User: The target is a DUF1311 domain-containing protein from Thiothrix.

Target sequence: MKKYFLLATSIFAFSGYAIAGTGLPCGEMAKSDSFQTDGEFSQCLTQTDQELNGSFQALKKKMKDRNVEADLKNMQLGWIKMRDAQCTVEAMTANLANGMENRAKTCKIRMTSERTAELDAIADM

Starting nanobody, numbered sequentially along its chain: QVQLQESGGGLVQAGGSLRLSCAASGSVSNIYYMGWYRQAPGKLRELVAAIDDGGNIEYADSVKGRFTISRDNAKNTVYLQMNSLKAEDTAVYYCNAAAFLPGILGFYWGQGTQVTVSS

Expert: All structures and binding outcomes here are computed predictions, not experimental measurements.

User: What does A50W do in the binder's CDR2?

Expert: A50 rests against target L96. The mutation is predicted to be severely damaging, so the starting design remains the reference. No reliable binding arrangement emerges, possibly because a space suited to a methyl group cannot hold an indole ring.

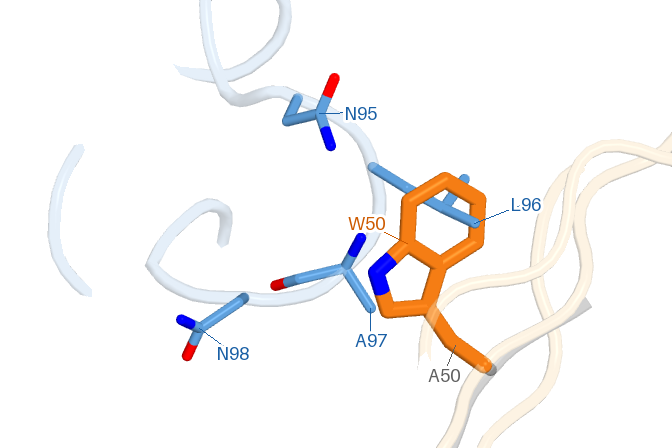
A50W laid onto the earlier pose, with the old side chain gray, the new one orange, and target N95, L96, A97 and N98 blue. Here and below, any dashes link polar atoms that lie close in one sampled model; the text goes by what most predictions agree on, which may be fewer bonds.

User: What about F107V in CDR3?

Expert: The binder's F107 lies against target M100, E101 and A104. With valine, computed binding goes down sharply, and the binder has no dependable placement. Valine is still hydrophobic, but probably too short to cover this helical patch.

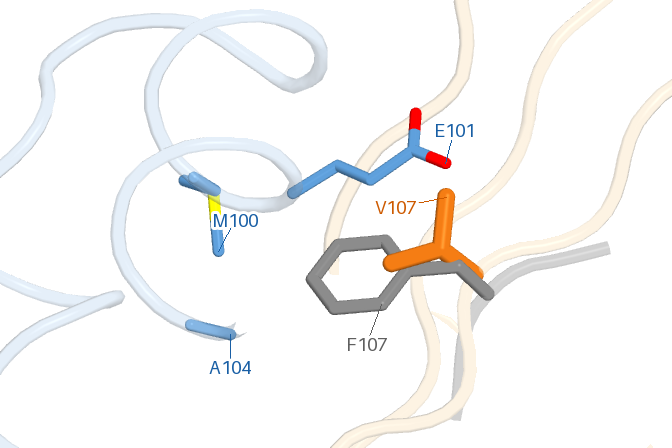
F107V beside target M100, E101 and A104.

User: And F107Y, which keeps the ring?

Expert: This adds a hydroxyl to the ring touching target M100, E101 and A104. Predicted affinity is much lower, and the complex is uncertain. The hydroxyl may crowd the site or become buried without a hydrogen-bond partner. F107 stays.

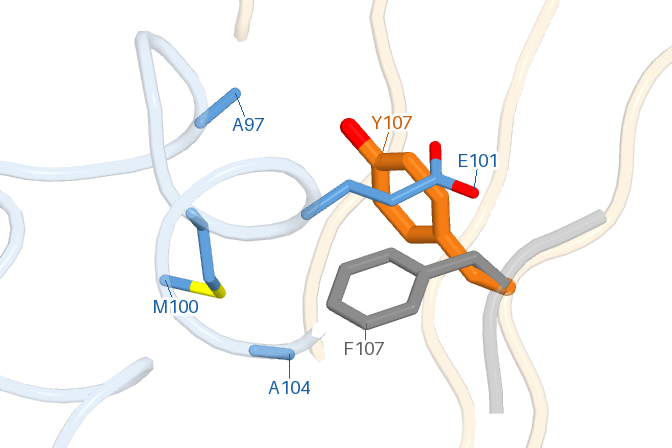
F107Y overlaid on the earlier pose, near target A97, M100, E101 and A104.

User: How does I57W in CDR2 fare?

Expert: I57 only grazes target L96. The mutation is predicted to be advantageous and becomes part of the reference. W57 also just grazes L96, so the contacts do not explain the gain.

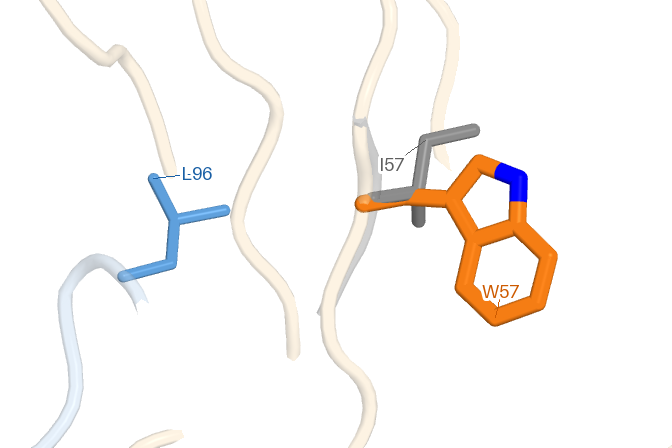
I57W next to target L96.

User: The next step pairs G103H with F107K in CDR3. What happens?

Expert: G103 lightly touches target D84 and A85, while F107 covers target M100, E101 and A104. The pair is predicted to diminish binding greatly and is dropped. The new contacts cannot be assigned reliably. A charged, flexible lysine is probably a poor substitute for the phenyl ring, though histidine may contribute to the loss.

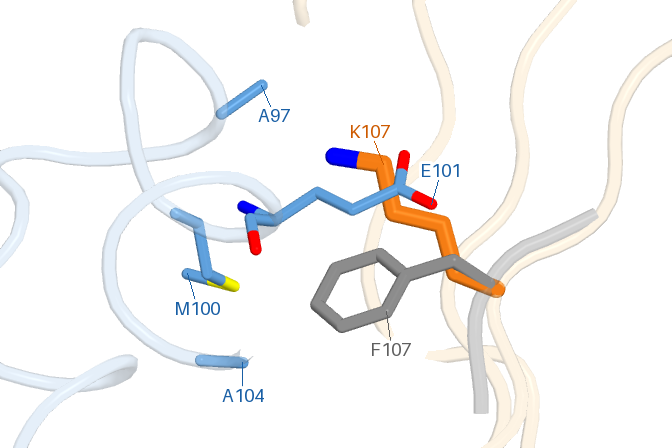
F107K placed on the earlier pose, with target A97, M100, E101 and A104.

User: What if the binder takes W57K?

Expert: W57 has only a glancing contact with target L96. Computed binding goes down, so tryptophan stays. K57 touches L96 just as faintly, leaving no clear contact-based reason why tryptophan is favored over both lysine and isoleucine.

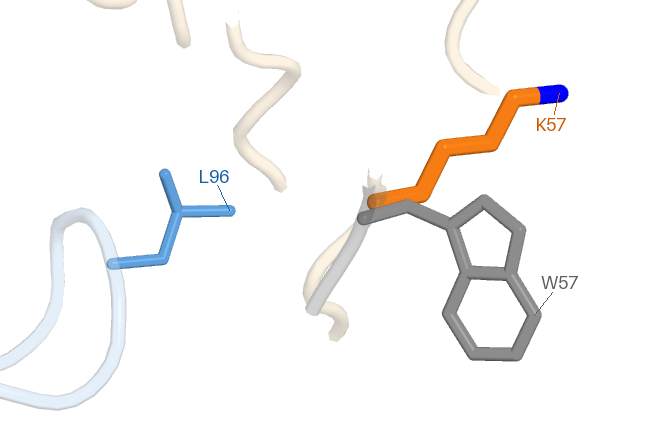
W57K alongside target L96.

User: How about Y32P in CDR1 with N56E in CDR2?

Expert: Y32 sits against target M92, L96 and M100, and N56 brushes L96. Together the mutations are predicted to be highly damaging, and the reference stands. No trustworthy complex is predicted. Proline removes an aromatic ring from a hydrophobic patch and may distort CDR1, but its effect cannot be separated from that of the new glutamate.

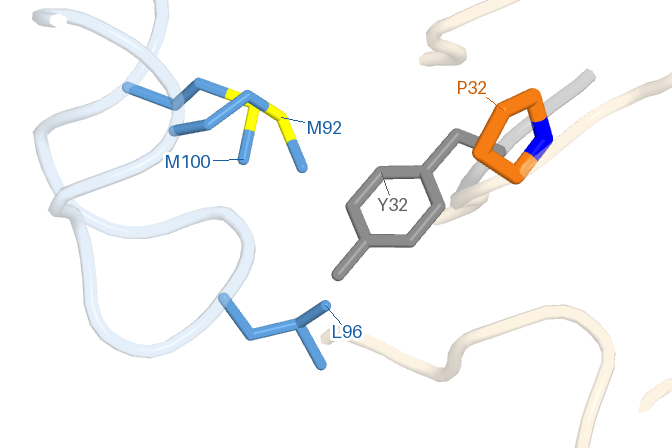
Y32P superimposed on the earlier pose, facing target M92, L96 and M100.

User: What comes of I104D and L105I in CDR3?

Expert: I104 makes marginal contact with target D84 and T88. L105 touches target T88 and M100, and its backbone hydrogen-bonds to T88. Predicted affinity is higher, and both mutations enter the reference.

D104 forms a salt bridge with target K108, although it also lies against the like-charged target D84. I105 keeps both interactions with T88 but loses M100. Elsewhere, binder F100 gains contact with T88, and binder G103 forms a backbone-to-backbone hydrogen bond with target A85. The salt bridge and a better-seated loop plausibly outweigh the repulsion, but neither mutation can be credited alone.

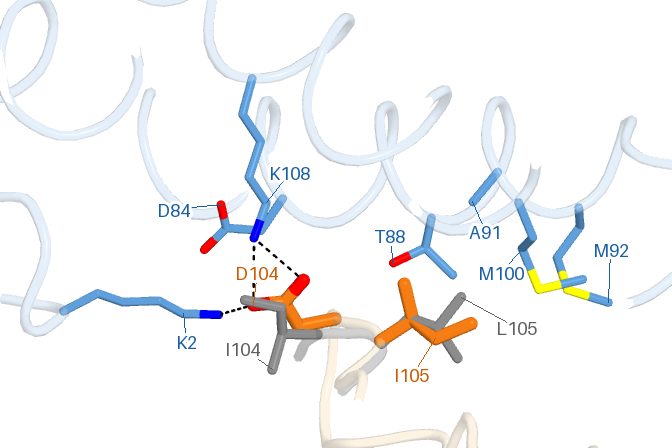
I104D and L105I among target D84, T88, M92, M100 and K108.

User: What is the effect of D52F in CDR2?

Expert: D52 contacts target L96. The mutation is predicted to diminish binding and is not kept. F52 still meets L96, but binder Y32 no longer does. Phenylalanine seems a natural partner for leucine, yet here it may simply displace a useful neighbor.

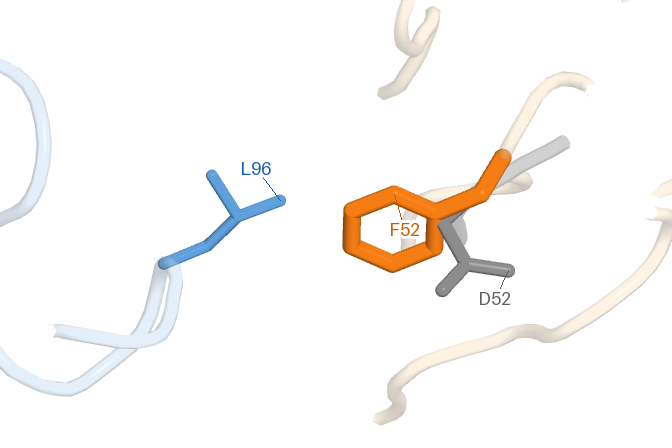
D52F shown with target L96.

User: And A50I in the same loop?

Expert: In the current reference, A50 just reaches target L96 and A97. Computed binding goes down steeply, so alanine stays. I50 presses against L96, but binder Y33 loses target A97, binder Y37 loses its hydrogen bond to the A97 backbone, and binder L47 loses target N98. Extra bulk probably pushes this target loop away, which would also fit A50W.

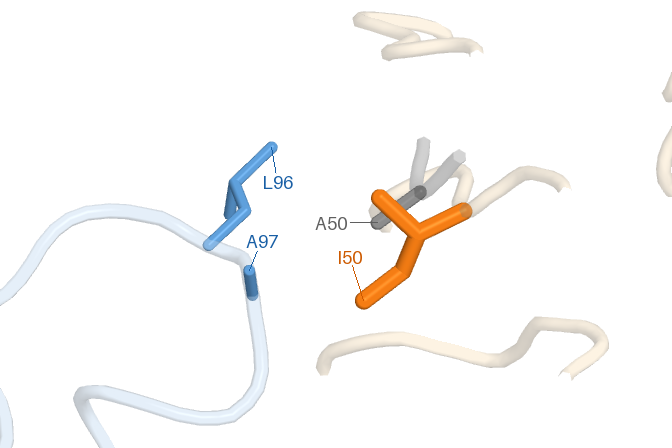
A50I near target L96 and A97.

User: What does F107W do in CDR3?

Expert: It enlarges the ring lying on target M100, E101 and A104. Predicted affinity is far lower, and the reference is unchanged. The binder's position becomes uncertain. Taken with valine and tyrosine, this suggests a site closely matched to phenylalanine's size and nonpolar character.

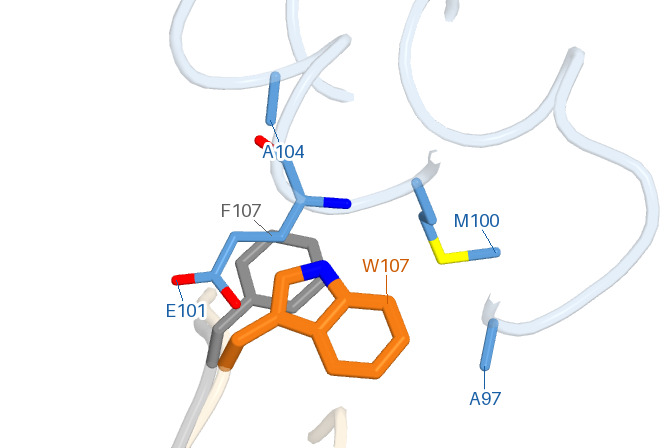
F107W laid over the earlier pose, beside target A97, M100, E101 and A104.

User: This step combines D52S and D53N in CDR2. How does it turn out?

Expert: D52 rests on target L96, while D53 has no consistent target contact. The pair is predicted to boost binding and gives the new reference. S52 only skims L96, N53 still lacks a steady partner, and binder Y33 gains contact with L96. A smaller residue at 52 may leave room for Y33, consistent with the loss on adding phenylalanine. Removing two negative charges might also help, but the individual contributions are unknown.

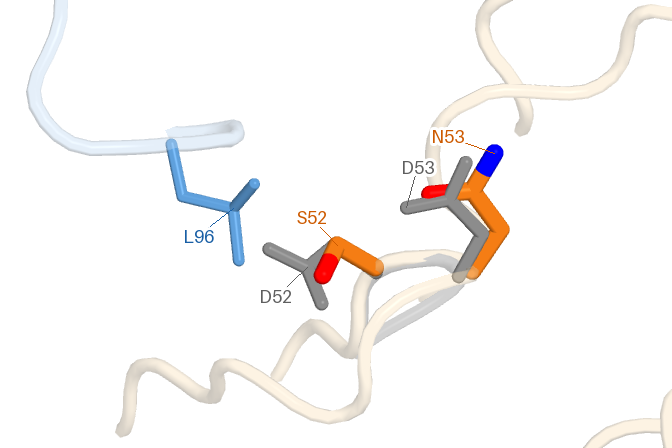
D52S and D53N with target L96.

User: What about Y33R in CDR1 plus G103R in CDR3?

Expert: Y33 touches target L96, A97 and M100, and G103 shares a backbone hydrogen bond with target A85. This step is predicted to be very damaging and is discarded. It yields no credible binding geometry. Arginine may suit the hydrophobic patch poorly, crowd the space around glycine, or both.

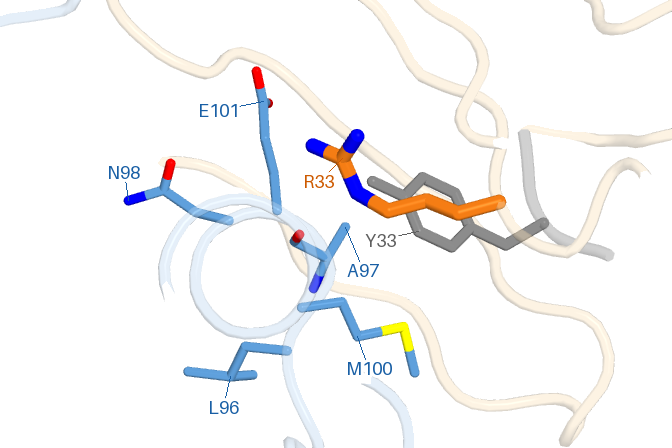
Y33R near target L96, A97, N98, M100 and E101.

User: And Y33M with G103N?

Expert: Again, the tyrosine covers target L96, A97 and M100, and the glycine bonds to target A85. Computed binding goes down markedly, so neither is adopted. M33 contacts target M92 and M100, while N103 meets target D49, outside the reference's site. That suggests the binder has shifted, though either mutation could be responsible.

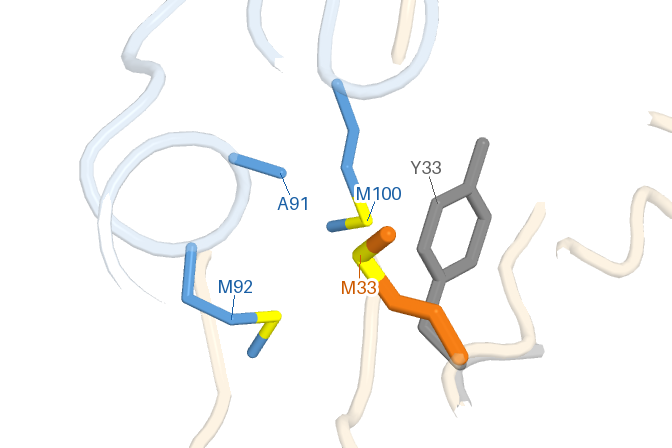
Y33M with the old binder laid onto the new pose, beside target A91, M92 and M100.

User: How does F100I in CDR3 compare?

Expert: The binder's F100 spans target T88 and M92. Predicted affinity is lower with isoleucine, and F100 is retained. I100 keeps M92 but loses T88, while binder I105 picks up target M100. The shorter, branched side chain apparently cannot bridge neighboring helix turns as the ring does.

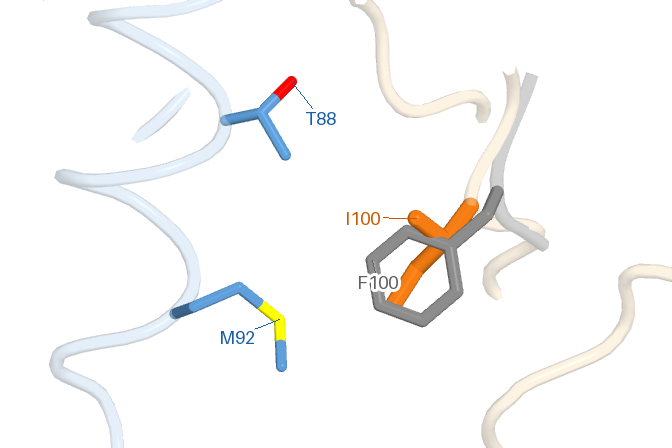
F100I facing target T88 and M92.

User: What follows from Y33E and F107V in the binder?

Expert: Y33 lies on target L96, A97 and M100, and F107 on target M100, E101 and A104. The combination is predicted to diminish binding severely, leaving the reference as it is. No well-defined complex results. F107V alone causes a large predicted loss in the starting design, so the added cost of glutamate is unclear.

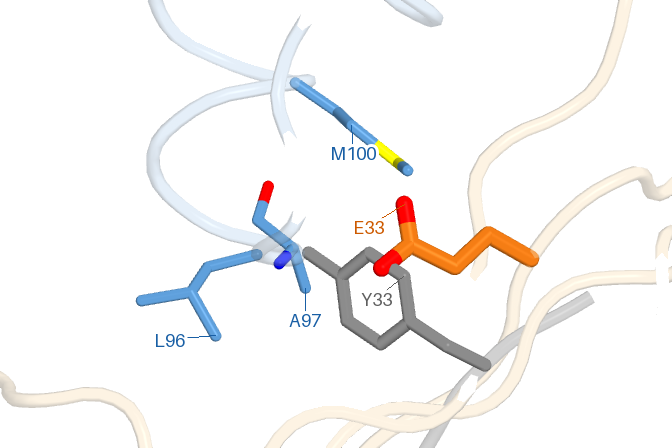
Y33E beside target L96, A97 and M100.

User: What about the binder mutations Y33D and I105V?

Expert: Y33 contacts target L96, A97 and M100, while I105 touches target T88 and hydrogen-bonds to it through its backbone. Predicted affinity is much lower, and the pair is set aside. The new contacts are uncertain. A short, charged aspartate probably cannot replace tyrosine on a nonpolar surface, although trimming I105 may matter too.

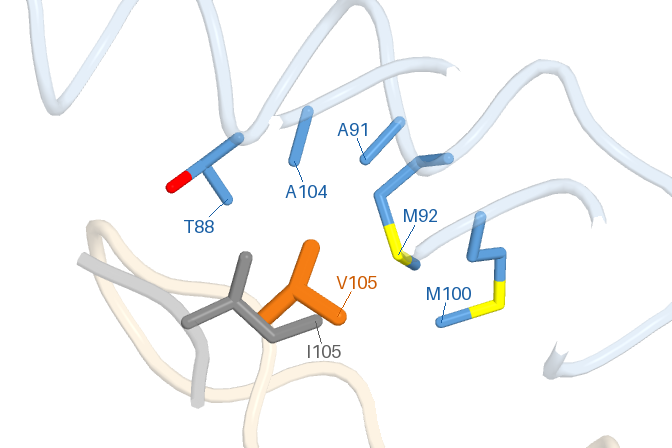
I105V among target T88, A91, M92, M100 and A104.

User: Which design comes out best overall?

Expert: The design carrying D52S, D53N, I57W, I104D and L105I. Its predicted affinity is far higher than the starting nanobody's, and its interface is modelled with confidence.

Final sequence: QVQLQESGGGLVQAGGSLRLSCAASGSVSNIYYMGWYRQAPGKLRELVAAISNGGNWEYADSVKGRFTISRDNAKNTVYLQMNSLKAEDTAVYYCNAAAFLPGDIGFYWGQGTQVTVSS

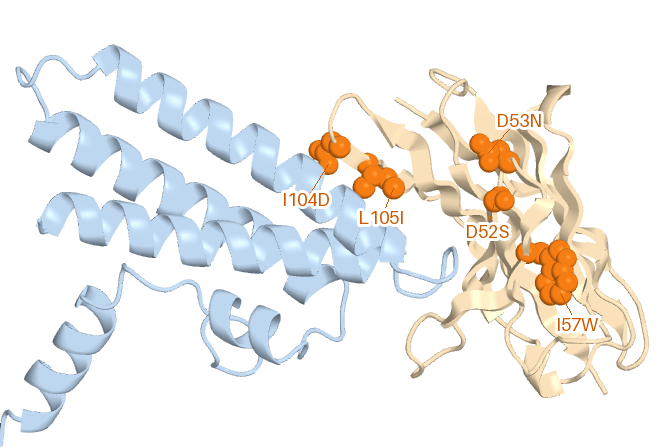
The whole final complex, with the target pale blue, the binder pale orange and the side chains that differ from the start as orange spheres.

User: What does this target want from a binder?

Expert: The predictions favor aromatic side chains at binder positions 32, 33, 100 and 107, covering the hydrophobic surface around target M92, L96 and M100. Single mutations support phenylalanine at 100 and especially 107. The case for Y32 and Y33 is less direct, since they change only in pairs.

Polar contacts surround this core. Binder Y37 and E58 hydrogen-bond to the target loop's backbone, while binder R45 pairs with target D38 and binder W109 with target E101, though none of these is varied. In CDR3, the favored combination is G103, D104 and I105, providing backbone hydrogen bonds to target A85 and T88 and a salt bridge to target K108. In CDR2, it is a small alanine at 50, the neutral S52 and N53 pair, and tryptophan at 57, whose benefit is unexplained.

The predictions argue against bulk at binder positions 50 and 52, against replacing F107 even with another aromatic residue, and, more tentatively, against charge at 33 or a side chain at 103.